# Fitting a nanobody to a glutaredoxin domain

The surface this nanobody covers on its target, a glutaredoxin domain-containing protein, is made largely of loops, with helices and a short piece of strand at its edges. It offers aromatic rings to lean against and exposed backbone to pair with.

Target sequence: MKVEMYTLSTCPWCNKTKEFFKEKNIDFNYIDYDLADDEEKKRIIADMRQSAGQTSFPFVKIDDEVVVGYDIDKYEELIAKAS

Starting nanobody: QVQLVESGGGLVQAGGSLRLSCAASGNVSYIHAMGWYRQTPGSQRELVATIFAEYNRFAGNTNYVDSVKGRFTISGDNAKNTVYLQMSSLKPEDTAVYYCNLLLPDYKEKAILAYWGQGTQVTVSS

Every structure and outcome here is a computer prediction based on a model's assessment of the interface, with nothing measured. Numbering runs sequentially along each chain and follows no antibody scheme.

The binder's CDR3 loop supplies much of the starting interface. Its Pro105, Tyr107, Lys110 and Ile112 gather around target Trp13, while Lys110 and Ile112 form backbone hydrogen bonds with target Tyr70 and Phe57, respectively. His32 in CDR1 and Phe52 in CDR2 meet target Thr10, and framework residues Tyr37 and Trp116 reach target Asp34. Each variant is built on the best design so far, the incumbent, and compared with it.

## 1. K110S

The CDR3 mutation K110S ranks lower than the starting design. Serine keeps the lysine's contacts with target Trp13 and Tyr70, including the backbone hydrogen bond. The difference may lie in coverage, since a long side chain can lay more surface against aromatic rings.

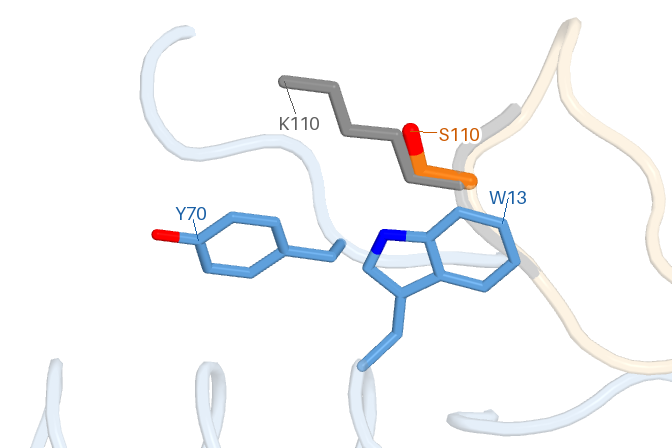
K110S beside target Trp13 and Tyr70, with the old side chain gray, the new one orange and target residues blue. Each close-up shows one of several predicted models, with close polar atoms joined by dashes; the text goes by what most predictions agree on, which may be fewer bonds.

## 2. L103V/K110E

L103V/K110E is predicted to weaken binding sharply. In the incumbent, Leu103 grazes target Leu8 and Thr10, and Lys110 lies against Trp13 and Tyr70. The variant cannot be placed reliably, so its contacts are unknown. The smaller hydrophobe, the charge reversal or both could be responsible.

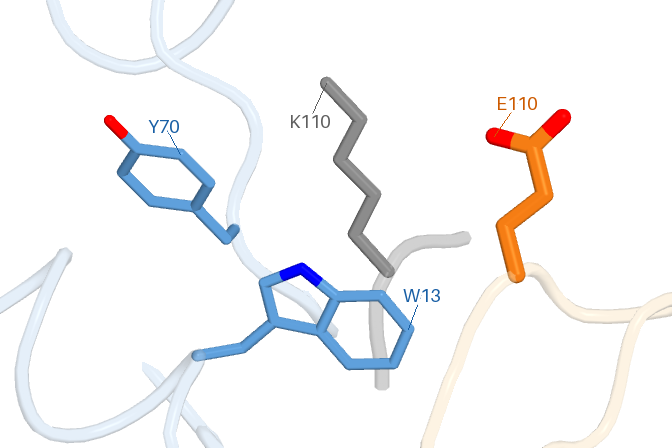
K110E near target Trp13 and Tyr70, with the variant overlaid on the incumbent's pose.

## 3. I112F

With I112F, the design ranks lower. Phenylalanine keeps target Cys11, Trp13 and the backbone bond to Phe57, but trades Leu8 for Pro12. Binder His32 loses its contacts with target Thr10 and Pro12, and Gln44 leaves target Asp37, although binder Arg45 gains a salt bridge to Asp38. The bulky ring may be nudging the whole interface.

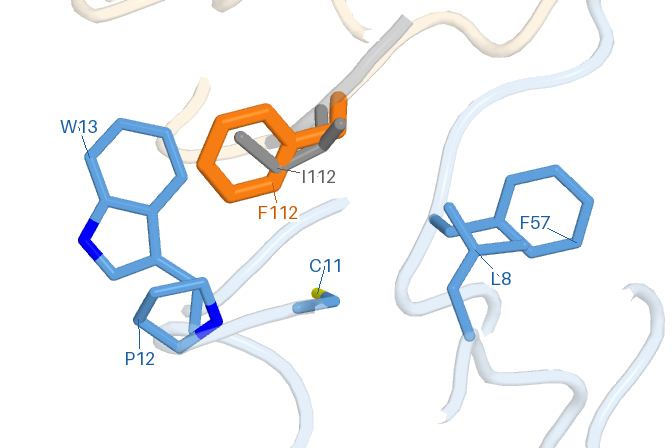
I112F among target Leu8, Cys11, Pro12, Trp13 and Phe57.

## 4. D106E/I112Y

The pair D106E/I112Y ranks far lower and yields no dependable model of the complex. Binder Asp106 only brushes target Trp13, whereas Ile112 nestles among Leu8, Cys11 and Trp13. A ring at 112 is a plausible problem, given the phenylalanine result, but this variant cannot separate the two mutations.

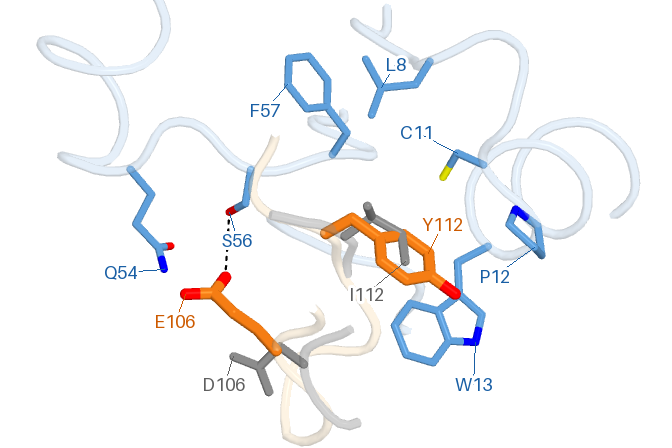
D106E/I112Y with target residues including Leu8, Cys11, Trp13 and Phe57.

## 5. P105I/L113I

Predicted binding weakens with P105I/L113I. Ile105 rests on target Trp13 as proline did, and Ile113 settles against target Gln54, which leucine only skimmed. These contacts do not explain the drop. One possibility is that proline's restricted backbone helps hold CDR3 in shape.

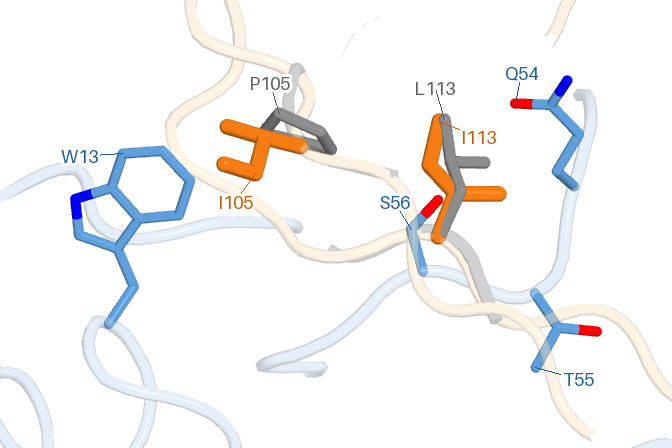
P105I/L113I with target Trp13, Gln54, Thr55 and Ser56.

## 6. A111Y/I112G

A111Y/I112G falls far lower in the ranking, and its position on the target is uncertain. Tyrosine adds bulk where alanine lightly touched several target residues, including Ser56 and Val68. Glycine removes the side chain that met target Leu8, Cys11 and Trp13, and also loosens the backbone. Either change could contribute.

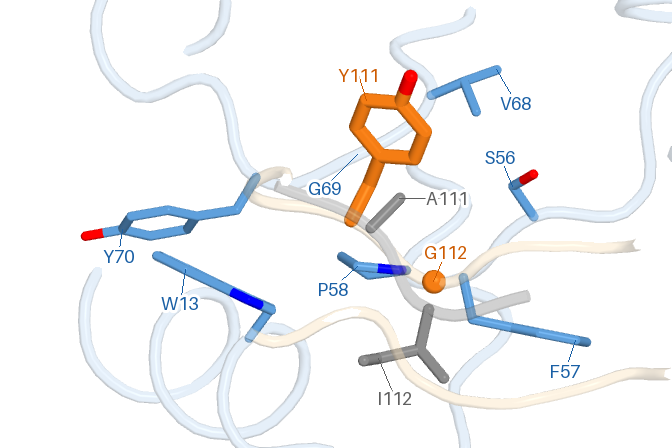
A111Y/I112G with target residues including Trp13, Ser56, Phe57 and Val68.

## 7. D106E

On its own, D106E ranks lower. Both acids make only glancing contact with target Trp13, but binder His32 loses its hydrogen bond to the backbone of target Thr10. The extra methylene may act indirectly through loop geometry, so it could also have contributed to the drop in variant 4.

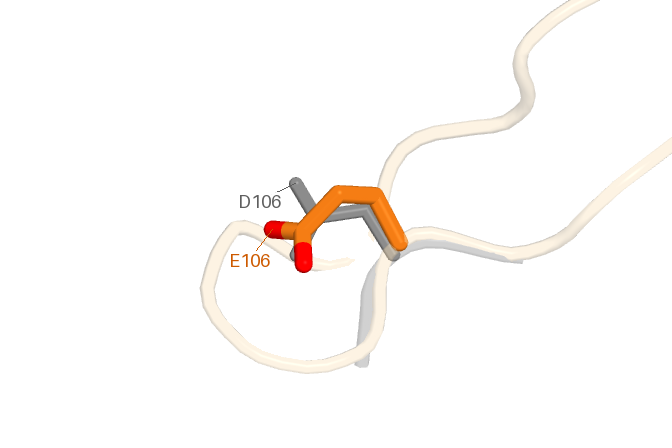
D106E in the binder, with no target residue near enough to be drawn.

## 8. I112E

I112E is expected to weaken binding. Glutamate retains target Cys11, Trp13 and the Phe57 backbone bond, but lets go of Leu8, which binder Ala114 now touches. The His32 bond to target Thr10 and the Gln44 contact with target Asp37 disappear. A carboxylate is costly to strip of water, which probably makes it a poor match for this nonpolar patch.

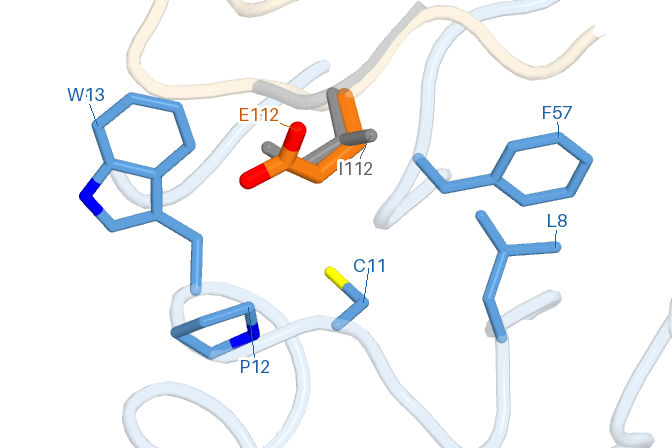
I112E among target Leu8, Cys11, Pro12, Trp13 and Phe57.

## 9. L103F/A111L

L103F/A111L ranks higher and replaces the starting design as the incumbent. Two marginal CDR3 contacts become firm: Phe103 presses against target Leu8, and Leu111 covers target Ser56, Val68 and Gly69. Both larger side chains seem to fill available space, though neither can take the credit alone.

The binder also shifts. Its His32 now hydrogen bonds to target Thr10 in place of the earlier bond to that residue's backbone, and leaves Pro12. Binder Trp116 gains target Ile45, while Tyr37 loses its hydrogen bond to target Asp34.

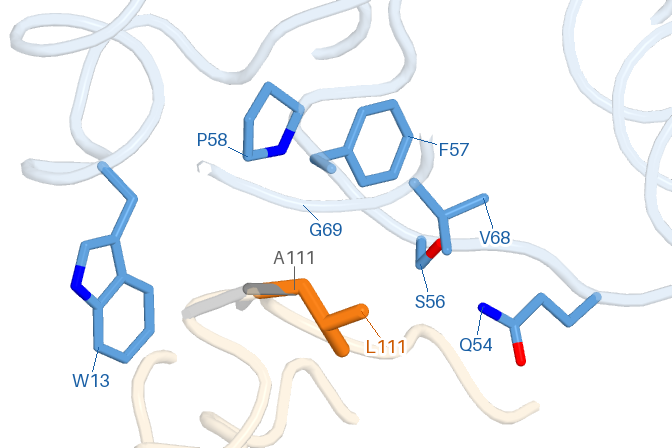
A111L with target residues including Ser56, Val68 and Gly69.

## 10. I112R/L113E

A large loss in predicted binding follows I112R/L113E. Two adjacent hydrophobic residues become charged, one formerly seated against target Leu8, Cys11 and Trp13, the other skirting the loop from Gln54 to Ser56. No trustworthy pose emerges, so the cost of burying charge is only a likely explanation.

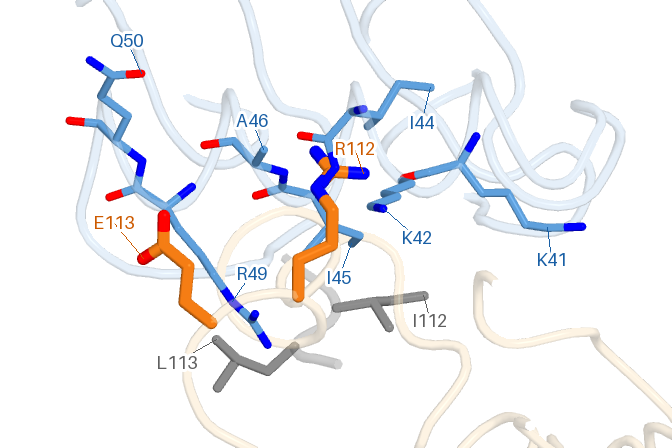
I112R/L113E overlaid on the incumbent's pose, with target residues including Lys41, Lys42, Ile45 and Arg49.

## 11. F52N/I112L

The combination F52N/I112L ranks lower. In CDR2, Asn52 has no stable partner where phenylalanine leaned on target Thr10. Leu112 reproduces the isoleucine's contacts, while binder Trp116 loses target Ile45. The missing ring is a natural suspect, but leucine's different branching could matter too.

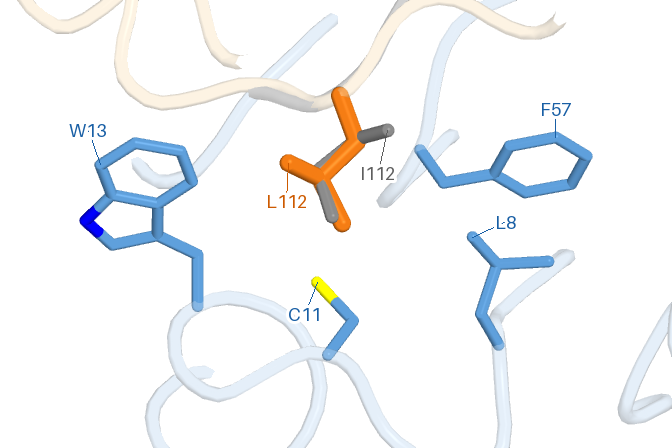
I112L beside target Leu8, Cys11, Trp13 and Phe57.

## 12. A114L

A114L is predicted to strengthen binding and is carried forward. In the incumbent, this CDR3 alanine holds target Thr55 through a backbone hydrogen bond. Leucine preserves the bond and reaches the rings of target Tyr33 and Phe57. The gain belongs to this single mutation, and probably comes from burying more nonpolar surface.

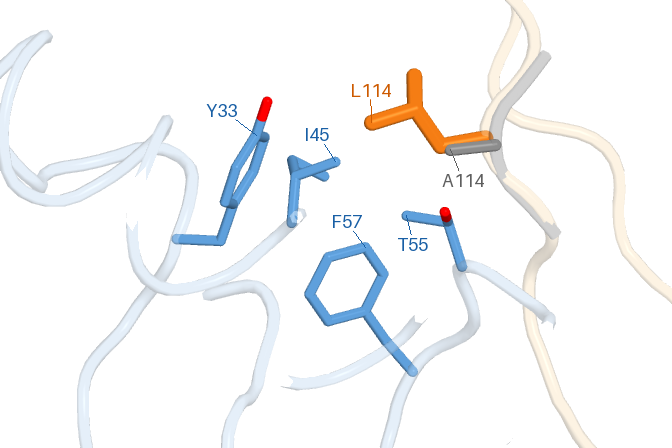
A114L with target Tyr33, Ile45, Thr55 and Phe57.

## 13. P105Q/L114Q

Introducing P105Q/L114Q lowers the ranking. Gln105 merely grazes target Pro12 and Trp13, and binder Ile112 also loses Trp13. Gln114 keeps the backbone bond, contacts target Tyr33 and Thr55 and hydrogen bonds to Tyr33, but gives up Phe57. Binder Leu113 gains target Ser56. The additions apparently fail to repay the lost packing against aromatic rings.

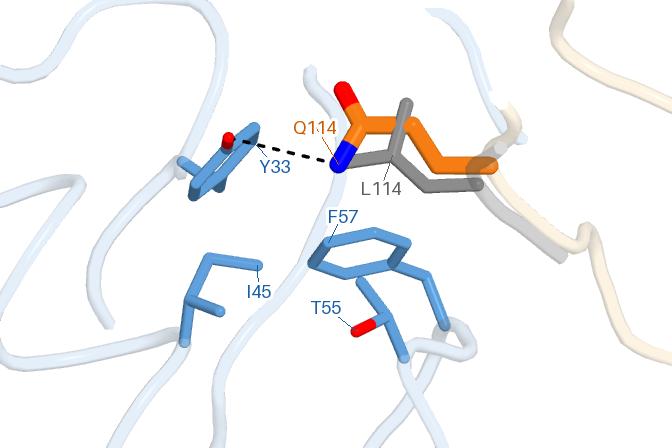
L114Q with target Tyr33, Ile45, Thr55 and Phe57.

## 14. K110R

K110R leaves the ranking essentially unchanged, so lysine stays. Arginine lies against target Trp13 and Tyr70 and makes the same backbone bond. Set beside the serine result, this suggests that either long, positively charged side chain will serve.

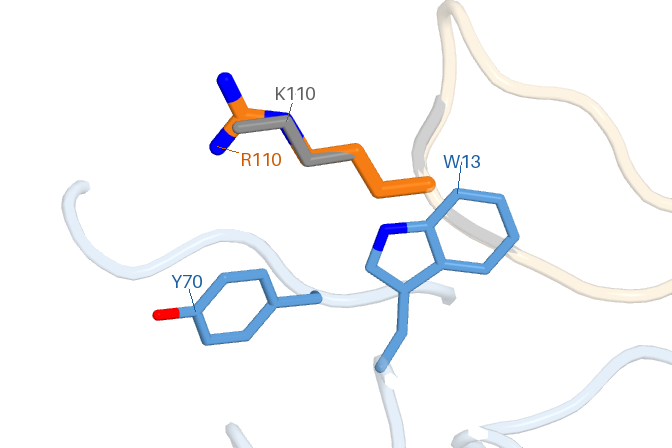
K110R beside target Trp13 and Tyr70.

## 15. L111Y/L113S

With L111Y/L113S, the design ranks higher and becomes the incumbent. Tyr111 keeps the leucine's contacts with target Ser56, Val68 and Gly69, and adds both packing and a hydrogen bond with Gln54. Ser113 replaces a loosely engaged leucine and hydrogen bonds to target Ser56. Both hydroxyl-bearing residues appear suited to this polar loop, though their shares are unknown. Tyrosine at 111 also appeared in variant 6, which points toward Gly112 as the problem there, albeit in a different background.

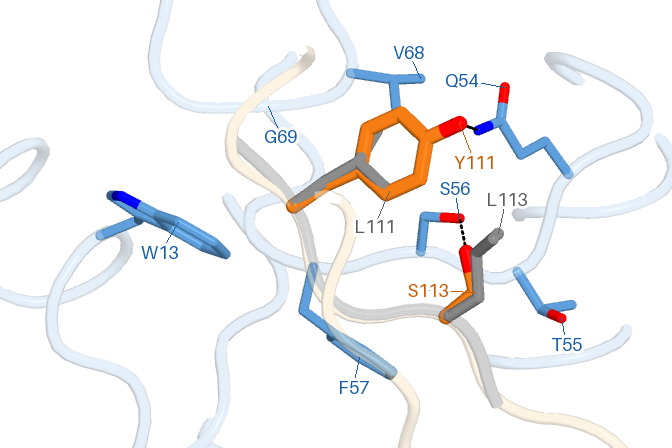
L111Y/L113S with target residues including Gln54, Ser56, Val68 and Gly69.

## 16. E109R/K110R

E109R/K110R ranks about level with the incumbent and is not kept. Binder position 109 only skims target Gly69 and Tyr70, whichever charge it carries. Arg110 retains the lysine's contacts and adds a hydrogen bond to the Tyr70 backbone. Elsewhere, binder Gln44 gains target Asp38 and Phe103 loses target Tyr33, so small changes may cancel.

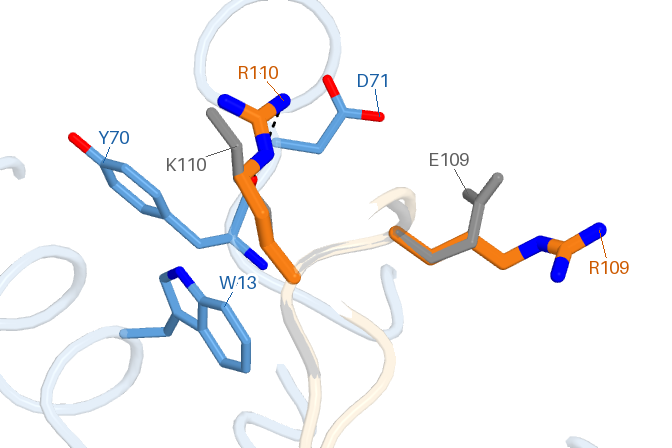
E109R/K110R near target Trp13, Tyr70 and Asp71.

## 17. K108E/K110R

Predicted binding holds steady with K108E/K110R, and the incumbent remains. Binder position 108 has no lasting contact with the target as lysine or glutamate, which probably explains why the charge reversal is tolerated. Arg110 again matches lysine against target Trp13 and Tyr70.

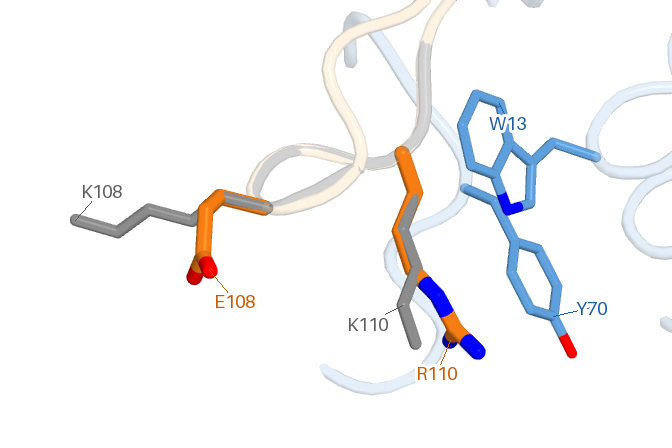
K108E/K110R with target Trp13 and Tyr70.

## What this target wants from a binder

The best design overall is variant 15, which carries L103F/A111Y/L113S/A114L relative to the start. It ranks far higher than the starting nanobody, and its interface is predicted with confidence.

Final nanobody: QVQLVESGGGLVQAGGSLRLSCAASGNVSYIHAMGWYRQTPGSQRELVATIFAEYNRFAGNTNYVDSVKGRFTISGDNAKNTVYLQMSSLKPEDTAVYYCNLFLPDYKEKYISLYWGQGTQVTVSS

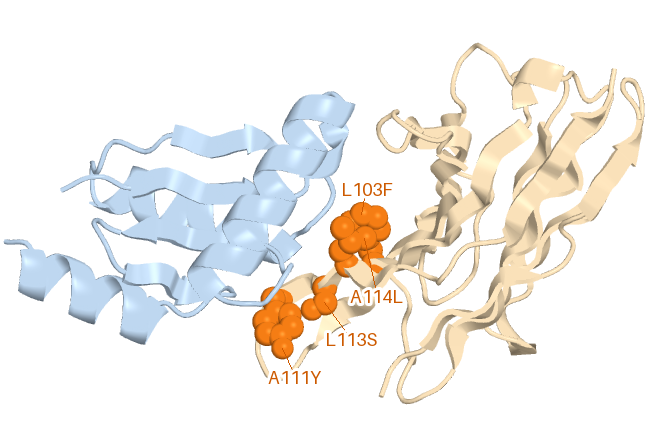
The final complex, with the target pale blue, the binder pale orange and side chains that differ from the start as orange spheres.

The predictions favor a CDR3 whose backbone pairs with the target's, through positions 110, 112 and 114 to target Tyr70, Phe57 and Thr55. Side chains then appear to set the quality of the fit, since several lower-ranked variants keep their backbone bonds.

On the nonpolar surfaces, the preferred residues are isoleucine at 112 against target Leu8, Cys11 and Trp13, leucine at 114 against Tyr33, and lysine or arginine at 110 against Trp13 and Tyr70. Evidence from paired mutations also supports binder Phe103 against target Leu8, Pro105 against Trp13 and Phe52 against Thr10. Facing target Gln54 and Ser56, the favored pair can hydrogen bond: a large tyrosine at 111 and a small serine at 113.

The predictions argue most consistently against replacing Ile112, since every variant that does so ranks lower, whether the mutation comes alone or with another. They also disfavor shortening Lys110 to serine, lengthening Asp106 to glutamate, and placing glutamines at both 105 and 114. The charge reversals tried at the peripheral positions 108 and 109 bring no predicted benefit.